# Reading a nanobody interface through its substitutions

The binder covers a mostly helical patch on a DUF4143 domain-containing protein from Sandaracinus amylolyticus. All structures and binding outcomes here are computer predictions, and none is measured.

Target sequence: MRLWRGRVAVTAERVTTALRSRAFLAANEHELHEGIESALRYDGVEFEREVRLDARSRVDFLTDDGVAIEVKVDGAVGEVARQLERYARSPRVTSVVLVTTRARHLTLRSFATMADKPLAVVWLGGVA

Starting nanobody: EVQLVESGGGLVQAGGSLRLSCVASGINANLDDAAWYRQPPGNERDWVATIIGEMLYYADSVKGRFTVSRDNAKNTLYLQMNSLEPEDTATYYCWDIDADIWGQGTLVTVSS

The predicted pose of the binder on its target:
Amino acid sequence: MRLWRGRVAVTAERVTTALRSRAFLAANEHELHEGIESALRYDGVEFEREVRLDARSRVDFLTDDGVAIEVKVDGAVGEVARQLERYARSPRVTSVVLVTTRARHLTLRSFATMADKPLAVVWLGGVA
Amino acid sequence: EVQLVESGGGLVQAGGSLRLSCVASGINANLDDAAWYRQPPGNERDWVATIIGEMLYYADSVKGRFTVSRDNAKNTLYLQMNSLEPEDTATYYCWDIDADIWGQGTLVTVSS
Repeated sequence: MRLWRGRVAVTAERVTTALRSRAFLAANEHELHEGIESALRYDGVEFEREVRLDARSRVDFLTDDGVAIEVKVDGAVGEVARQLERYARSPRVTSVVLVTTRARHLTLRSFATMADKPLAVVWLGGVA
Repeated sequence: EVQLVESGGGLVQAGGSLRLSCVASGINANLDDAAWYRQPPGNERDWVATIIGEMLYYADSVKGRFTVSRDNAKNTLYLQMNSLEPEDTATYYCWDIDADIWGQGTLVTVSS
């Protein structure tokens, strides 16, 4: 009986691939969140929304394997970086994915990690 | 309106050190979230280091040799460059990340 049906762990790379493989048409932040949710579900990624990591931190999406996904439609780069660093420090988080519509946030991609955990940035503001 | 002025560049022999300064001026000027970039002659502008509040991030090519620091009383960001190599030759730029303002640059030439 089906003893070797292992579940493949979800990584930041799996998440970014799922998001980049689909087109998003979003008029606002709510529609963007719904599009991300649909992309994750289509690829069989299990997650929770609006997850409180501690008293000061609530992440938009957290996968069962600890990929924290944060969606930004604006915000200063420094404030975004501070928020992502807080997420990365949580023991529940194994890696961080920033999904952004702002090209300026792409400067964070150069860091590659936050709190020694992988950081990936997905830009949805234009054709890649 | 914020203005950034870099200084401290010059000619130095390989193995030497330089300290670059970036002074911010203008109403509400600060360098709480700032970065250093460099542009080697004939090449694209490369990331060197970023400071966000107390968090520091360095490019692999300069880690252990370069140090970013800030003096808030003087609105000045520093880049201490040690063990310089000819490959560090570039114009160095300061960037106020949140205001998206760049300085004019200061040239560093490292001779062998």

Numbering runs sequentially along each chain, without an antibody scheme. Each trial alters the baseline, the best binder so far, and is compared with it.

## Trial 1

The substitutions are I to A at position 52 and Y to F at position 57, both in CDR2. I52 rests against the target's G78, A81, R82 and F111, while Y57 hydrogen-bonds to the target's E85 and touches F111. Per the prediction, the pair appears to compromise binding severely. No reliable complex emerges. Lost bulk or the missing hydroxyl could be responsible.

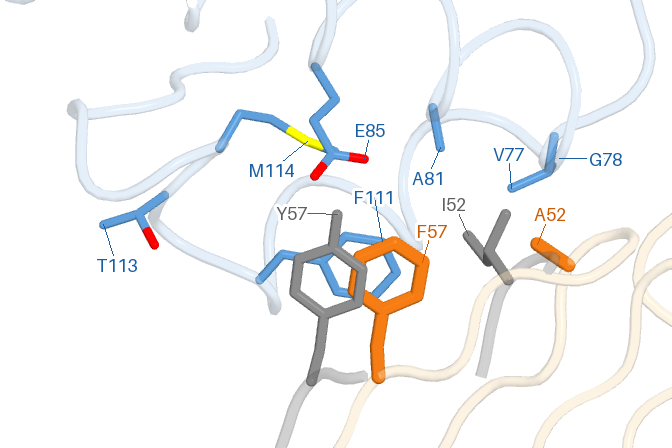
I52A and Y57F near the target's A81, E85 and F111, with old side chains gray, new ones orange and target residues blue. These views use one predicted model apiece and draw its polar contacts as dashes; only those that persist from model to model count as bonds in the text.

## Trial 2

G to R at position 53 replaces a CDR2 glycine that grazes the target's R82. This substitution is expected to lower affinity sharply. The binder's placement becomes uncertain; perhaps the loop needs glycine's flexibility, and a positive charge beside R82 may add repulsion.

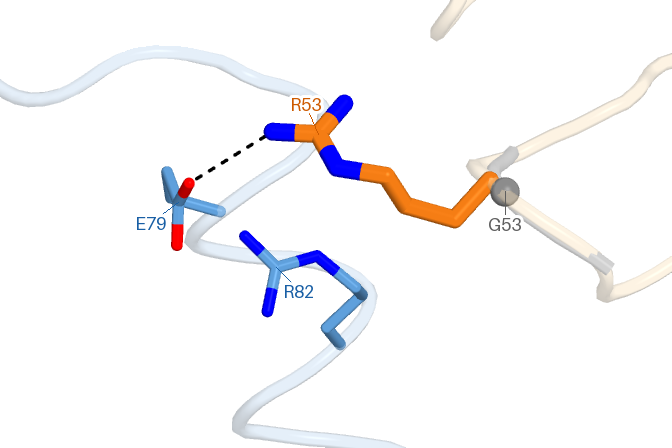
G53R near the target's E79 and R82.

## Trial 3

Y to R at position 57 comes with I to F at position 97, in CDR3. Y57 contacts the target's E85 and F111, and I97 leans on its V77. Applied to this binder, the pair is predicted to be highly detrimental. With no dependable structure, neither substitution can be singled out.

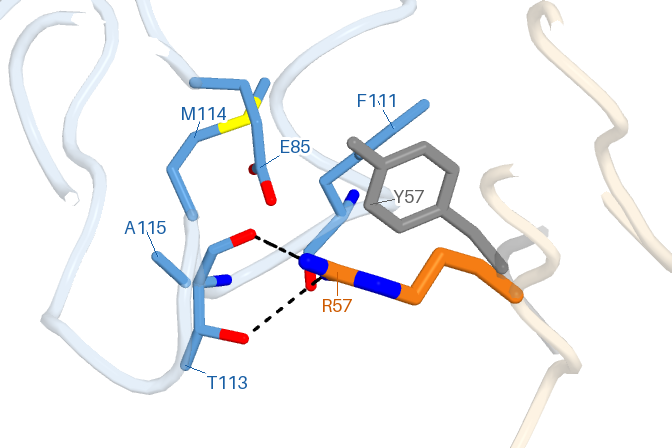
Y57R near the target's E85, F111 and M114.

## Trial 4

I to V at position 52 trims one carbon from the side chain touching the target's G78, A81, R82 and F111. In the model, this renders the binder far less potent. No convincing bound arrangement remains, suggesting that the starting interface depends on isoleucine's reach.

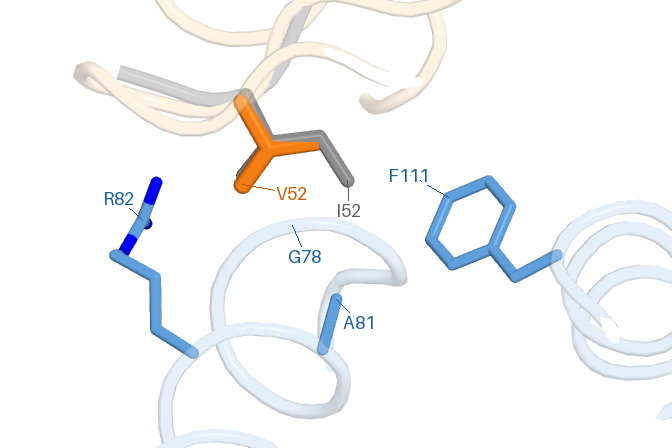
I52V beside the target's G78, A81, R82 and F111.

## Trial 5

I to L at position 52 accompanies Y to A at position 57. The old residues share the target's F111, with I52 also reaching G78, A81 and R82, and Y57 bonding to E85. With both substitutions, predicted affinity will probably increase, and this becomes the baseline.

L52 now meets the target's V77 and F111, and A57 its S110 and F111. The binder's D33 trades a salt bridge with the target's R82 for contact with V77 and a hydrogen bond to G78's backbone. The binder's T50 gains a hydrogen bond to the target's S110, while framework residues Y37 and W47 release the target's T107 and F111, respectively. Removing the bulky ring may let CDR2 settle differently, but the credit belongs to the pair.

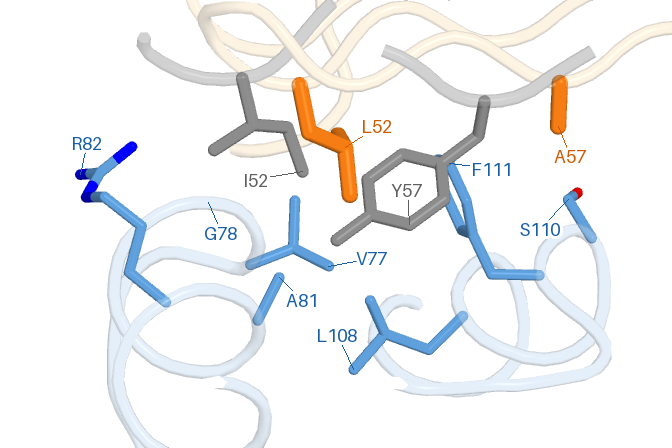
I52L and Y57A among the target's V77, S110 and F111.

## Trial 6

G to T at position 53 joins D to Q at position 100, in CDR3. G53 skims the target's R82, and D100 has no steady partner. Together they appear to compromise predicted binding. T53 hydrogen-bonds to the target's R82 and Q100 touches its R104, but the binder's W95 leaves the target's T107. The new polar contacts may not repay that loss.

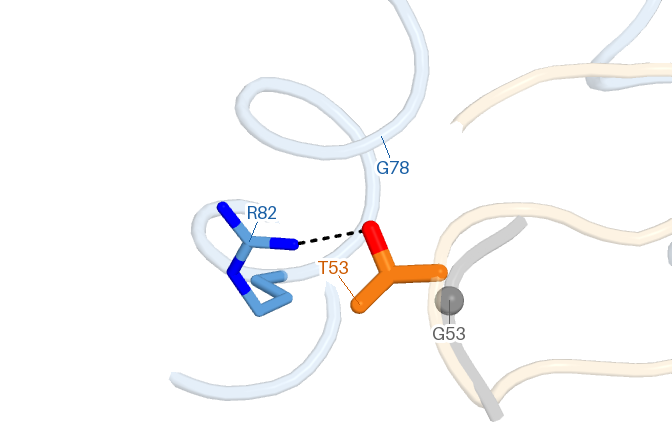
G53T near the target's G78 and R82.

## Trial 7

This trial makes L to F at position 52 and D to E at position 100. L52 sits against the target's V77 and F111, whereas D100 makes no lasting contact. The pair is expected to lower affinity greatly. The model cannot place the binder reliably; the ring may fit poorly, though the longer acid could contribute.

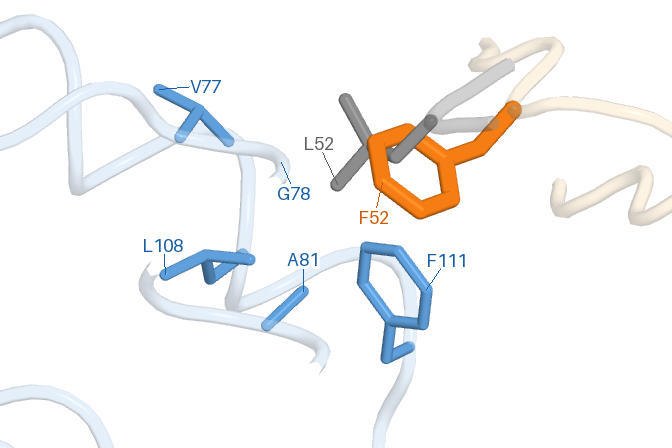
L52F near the target's V77, L108 and F111.

## Trial 8

CDR3 receives I to Y at position 97 and D to P at position 98. I97 touches the target's V77, R104 and T107; D98 touches its A76 and hydrogen-bonds to V77's backbone. The combination is predicted to be detrimental to binding.

Y97 keeps V77 and T107, hydrogen-bonding to the latter, but P98 loses steady contact. The binder's D33 returns to the target's R82, its M55 meets R82 and E85, and its T50 loses the bond to S110. Proline cannot supply aspartate's side-chain hydrogen bond, which may partly explain the loss.

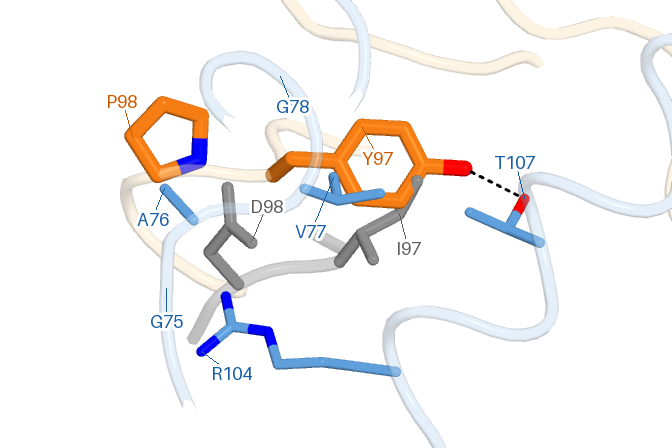
I97Y and D98P near the target's A76, V77 and T107.

## Trial 9

L to F at position 56, in CDR2, is paired with D to M at position 100. L56 only brushes the target's F111, and D100 lacks a consistent partner. These substitutions render the modelled binder much less potent. F56 and M100 merely graze the target's F111 and R104, respectively. The binder's D33 swaps the target's V77 for R82, and its W95 loses T107, so the larger hydrophobic groups seem to disturb packing while adding little.

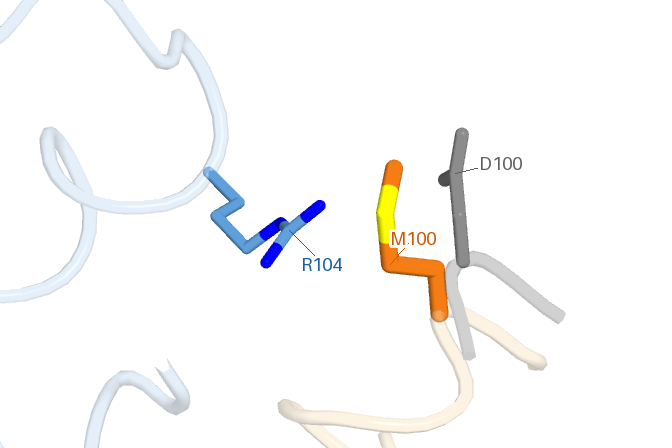
D100M near the target's R104.

## Trial 10

D to N at position 98 alters the residue touching the target's A76 and bonding to its V77 backbone. With this substitution, affinity is predicted to increase, and N98 enters the baseline. The contacts are unchanged and do not explain the gain. One possibility is that a neutral amide costs less to shield from water than a charged carboxylate.

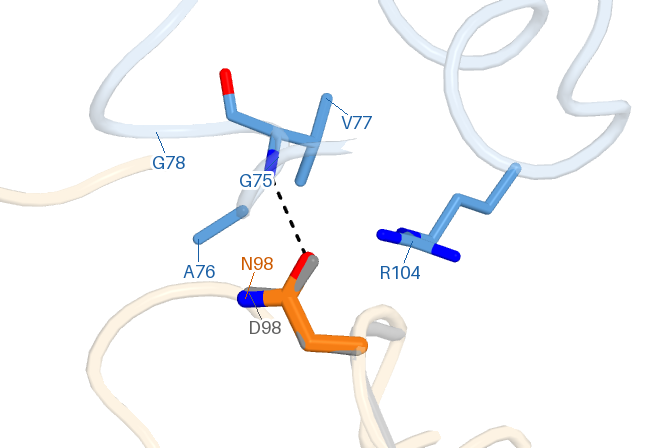
D98N beside the target's A76 and V77.

## Trial 11

T to A at position 50 replaces a CDR2 residue that hydrogen-bonds to the target's S110 and presses against its F111. Per the model, this appears to compromise binding badly. No trustworthy complex forms. Alanine lacks both threonine's hydroxyl and its branching methyl, so bonding and packing may both suffer.

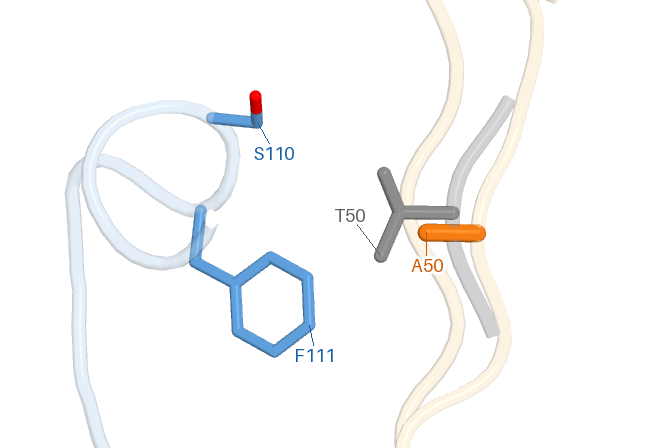
T50A beside the target's S110 and F111.

## Trial 12

L to T at position 56 changes a residue in only glancing contact with the target's F111. This is expected to leave affinity intact, and the baseline stays. T56 is similarly peripheral. The binder's T50 loses its hydrogen bond to the target's S110, suggesting that threonine's packing matters more than that bond.

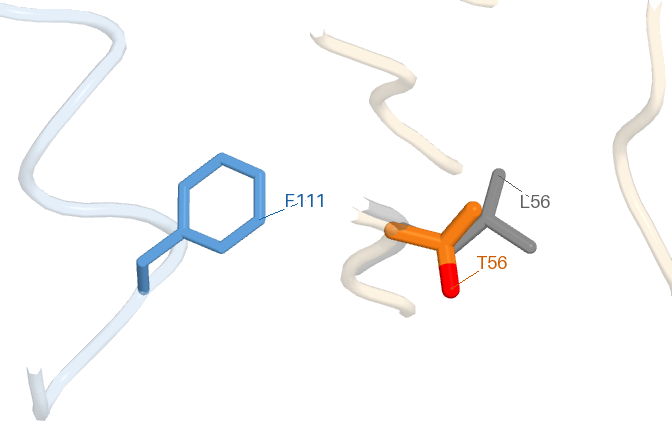
L56T near the target's F111.

## Trial 13

L to F at position 52 now comes alone, replacing the leucine against the target's V77 and F111. It is predicted to be detrimental to binding. F52 keeps both partners and adds the target's G78, A81, T107 and L108. More contacts need not mean a better fit: the rigid ring may crowd the site.

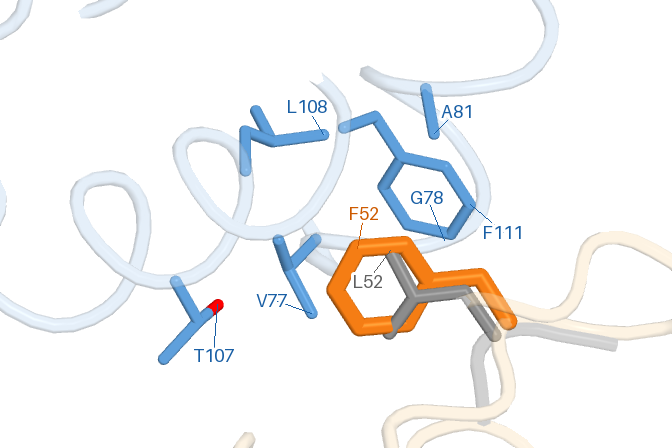
L52F among the target's V77, A81, T107, L108 and F111.

## Trial 14

I to L at position 97 moves a branch in the side chain touching the target's V77 and T107. This renders the binder far less potent in the prediction.

The binder shifts. L97 retains V77 and forms backbone hydrogen bonds with V77 and G78, but loses T107. The binder's Y37 bonds to the target's T107 and its L52 reaches A81, while its D33 reverts to R82 and its T50 releases S110. Isoleucine's shape probably helps hold the favored arrangement.

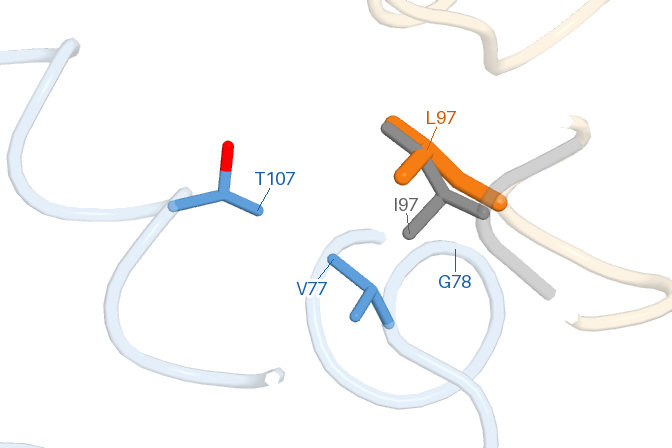
I97L near the target's V77, G78 and T107, with the old binder laid onto the new pose.

## Trial 15

L to V at position 52 accompanies M to L at position 55, in CDR2. L52 touches the target's V77 and F111, and M55 its F111 and M114. Predicted affinity will probably stay put, so the baseline is retained. Both keep their partners, V52 adding the target's L108 and L55 its E85. Valine's contrast with trial 4 suggests that its fit depends on its neighbors.

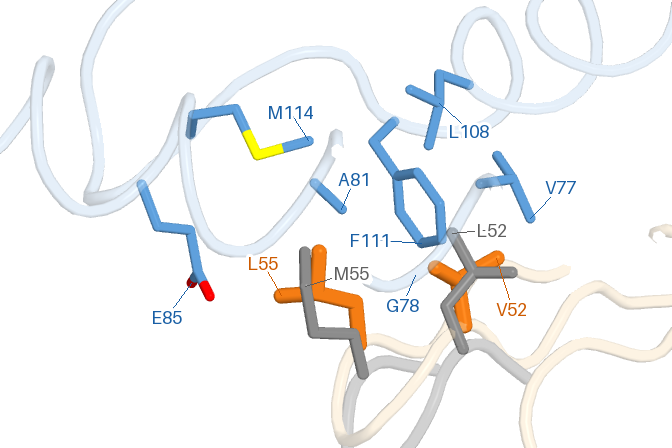
L52V and M55L near the target's V77, L108, F111 and M114.

## Trial 16

M to L at position 55 joins N to D at position 98. M55 lies against the target's F111 and M114, and N98 engages its A76 and V77. The pair appears to compromise modelled binding severely. L55 loses M114, while D98 keeps its contacts and adds a salt bridge to the target's R104. Trial 10 implicates the aspartate, but weaker packing at position 55 may contribute.

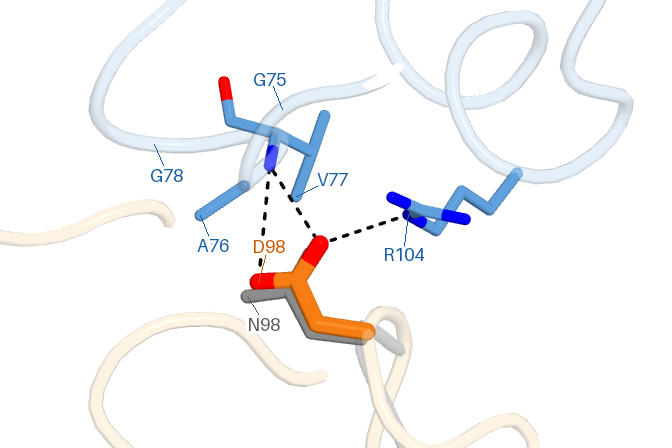
N98D near the target's A76, V77 and R104.

## Trial 17

G to D at position 53 comes with N to G at position 98. G53 lightly touches the target's R82, and N98 contacts its A76 and V77. The pair is expected to lower affinity greatly. The binder's D53 and D33 form salt bridges to the target's R82, but G98 loses steady contact. The binder's D33, M55 and I97 release the target's V77, M114 and T107, respectively. Charge pairing apparently fails to replace the lost anchoring.

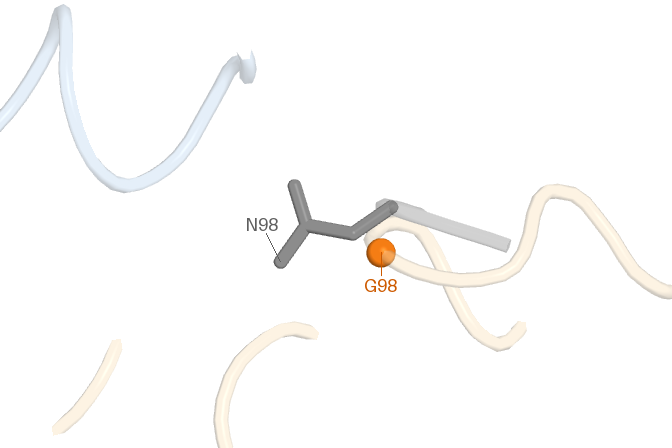
N98G, with the old binder laid onto the new pose and no target residue close enough to draw.

## What this target wants

The best design comes from trial 10 and carries I52L, Y57A and D98N. It is predicted to bind far better than the starting nanobody, through a confidently modelled interface.

Final sequence: EVQLVESGGGLVQAGGSLRLSCVASGINANLDDAAWYRQPPGNERDWVATILGEMLAYADSVKGRFTVSRDNAKNTLYLQMNSLEPEDTATYYCWDINADIWGQGTLVTVSS

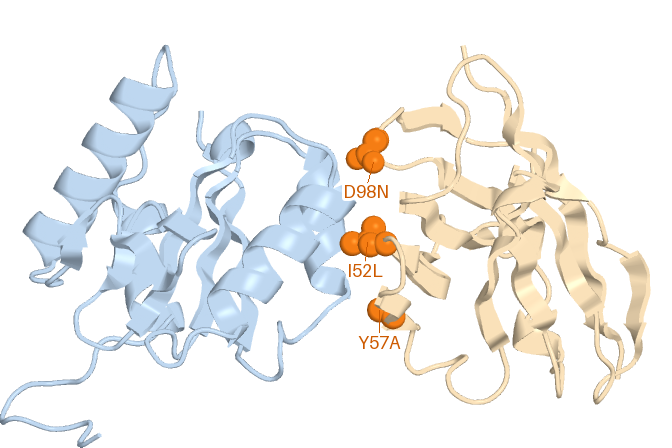
The whole final complex, with the target pale blue, the binder pale orange and side chains differing from the start as orange spheres.

The predictions favor compact packing around the target's V77 and F111. In CDR2, that means threonine at 50, an aliphatic residue such as leucine at 52 together with alanine at 57, and methionine at 55 reaching the target's M114. In CDR3, they favor isoleucine at 97 against the target's V77 and T107, and neutral asparagine at 98 bonding to V77's backbone. The binder's D33, W47 and W95, never varied, complete the interface at the target's G78, S110 and T107, respectively.

Position 56 tolerates threonine, whereas every design replacing the binder's G53 or D100 fares worse, although D100 never changes alone. The predictions argue against an aromatic ring at 52, leucine at 97 and alanine at 50, and against trading close packing for salt bridges to the target's R82 or R104.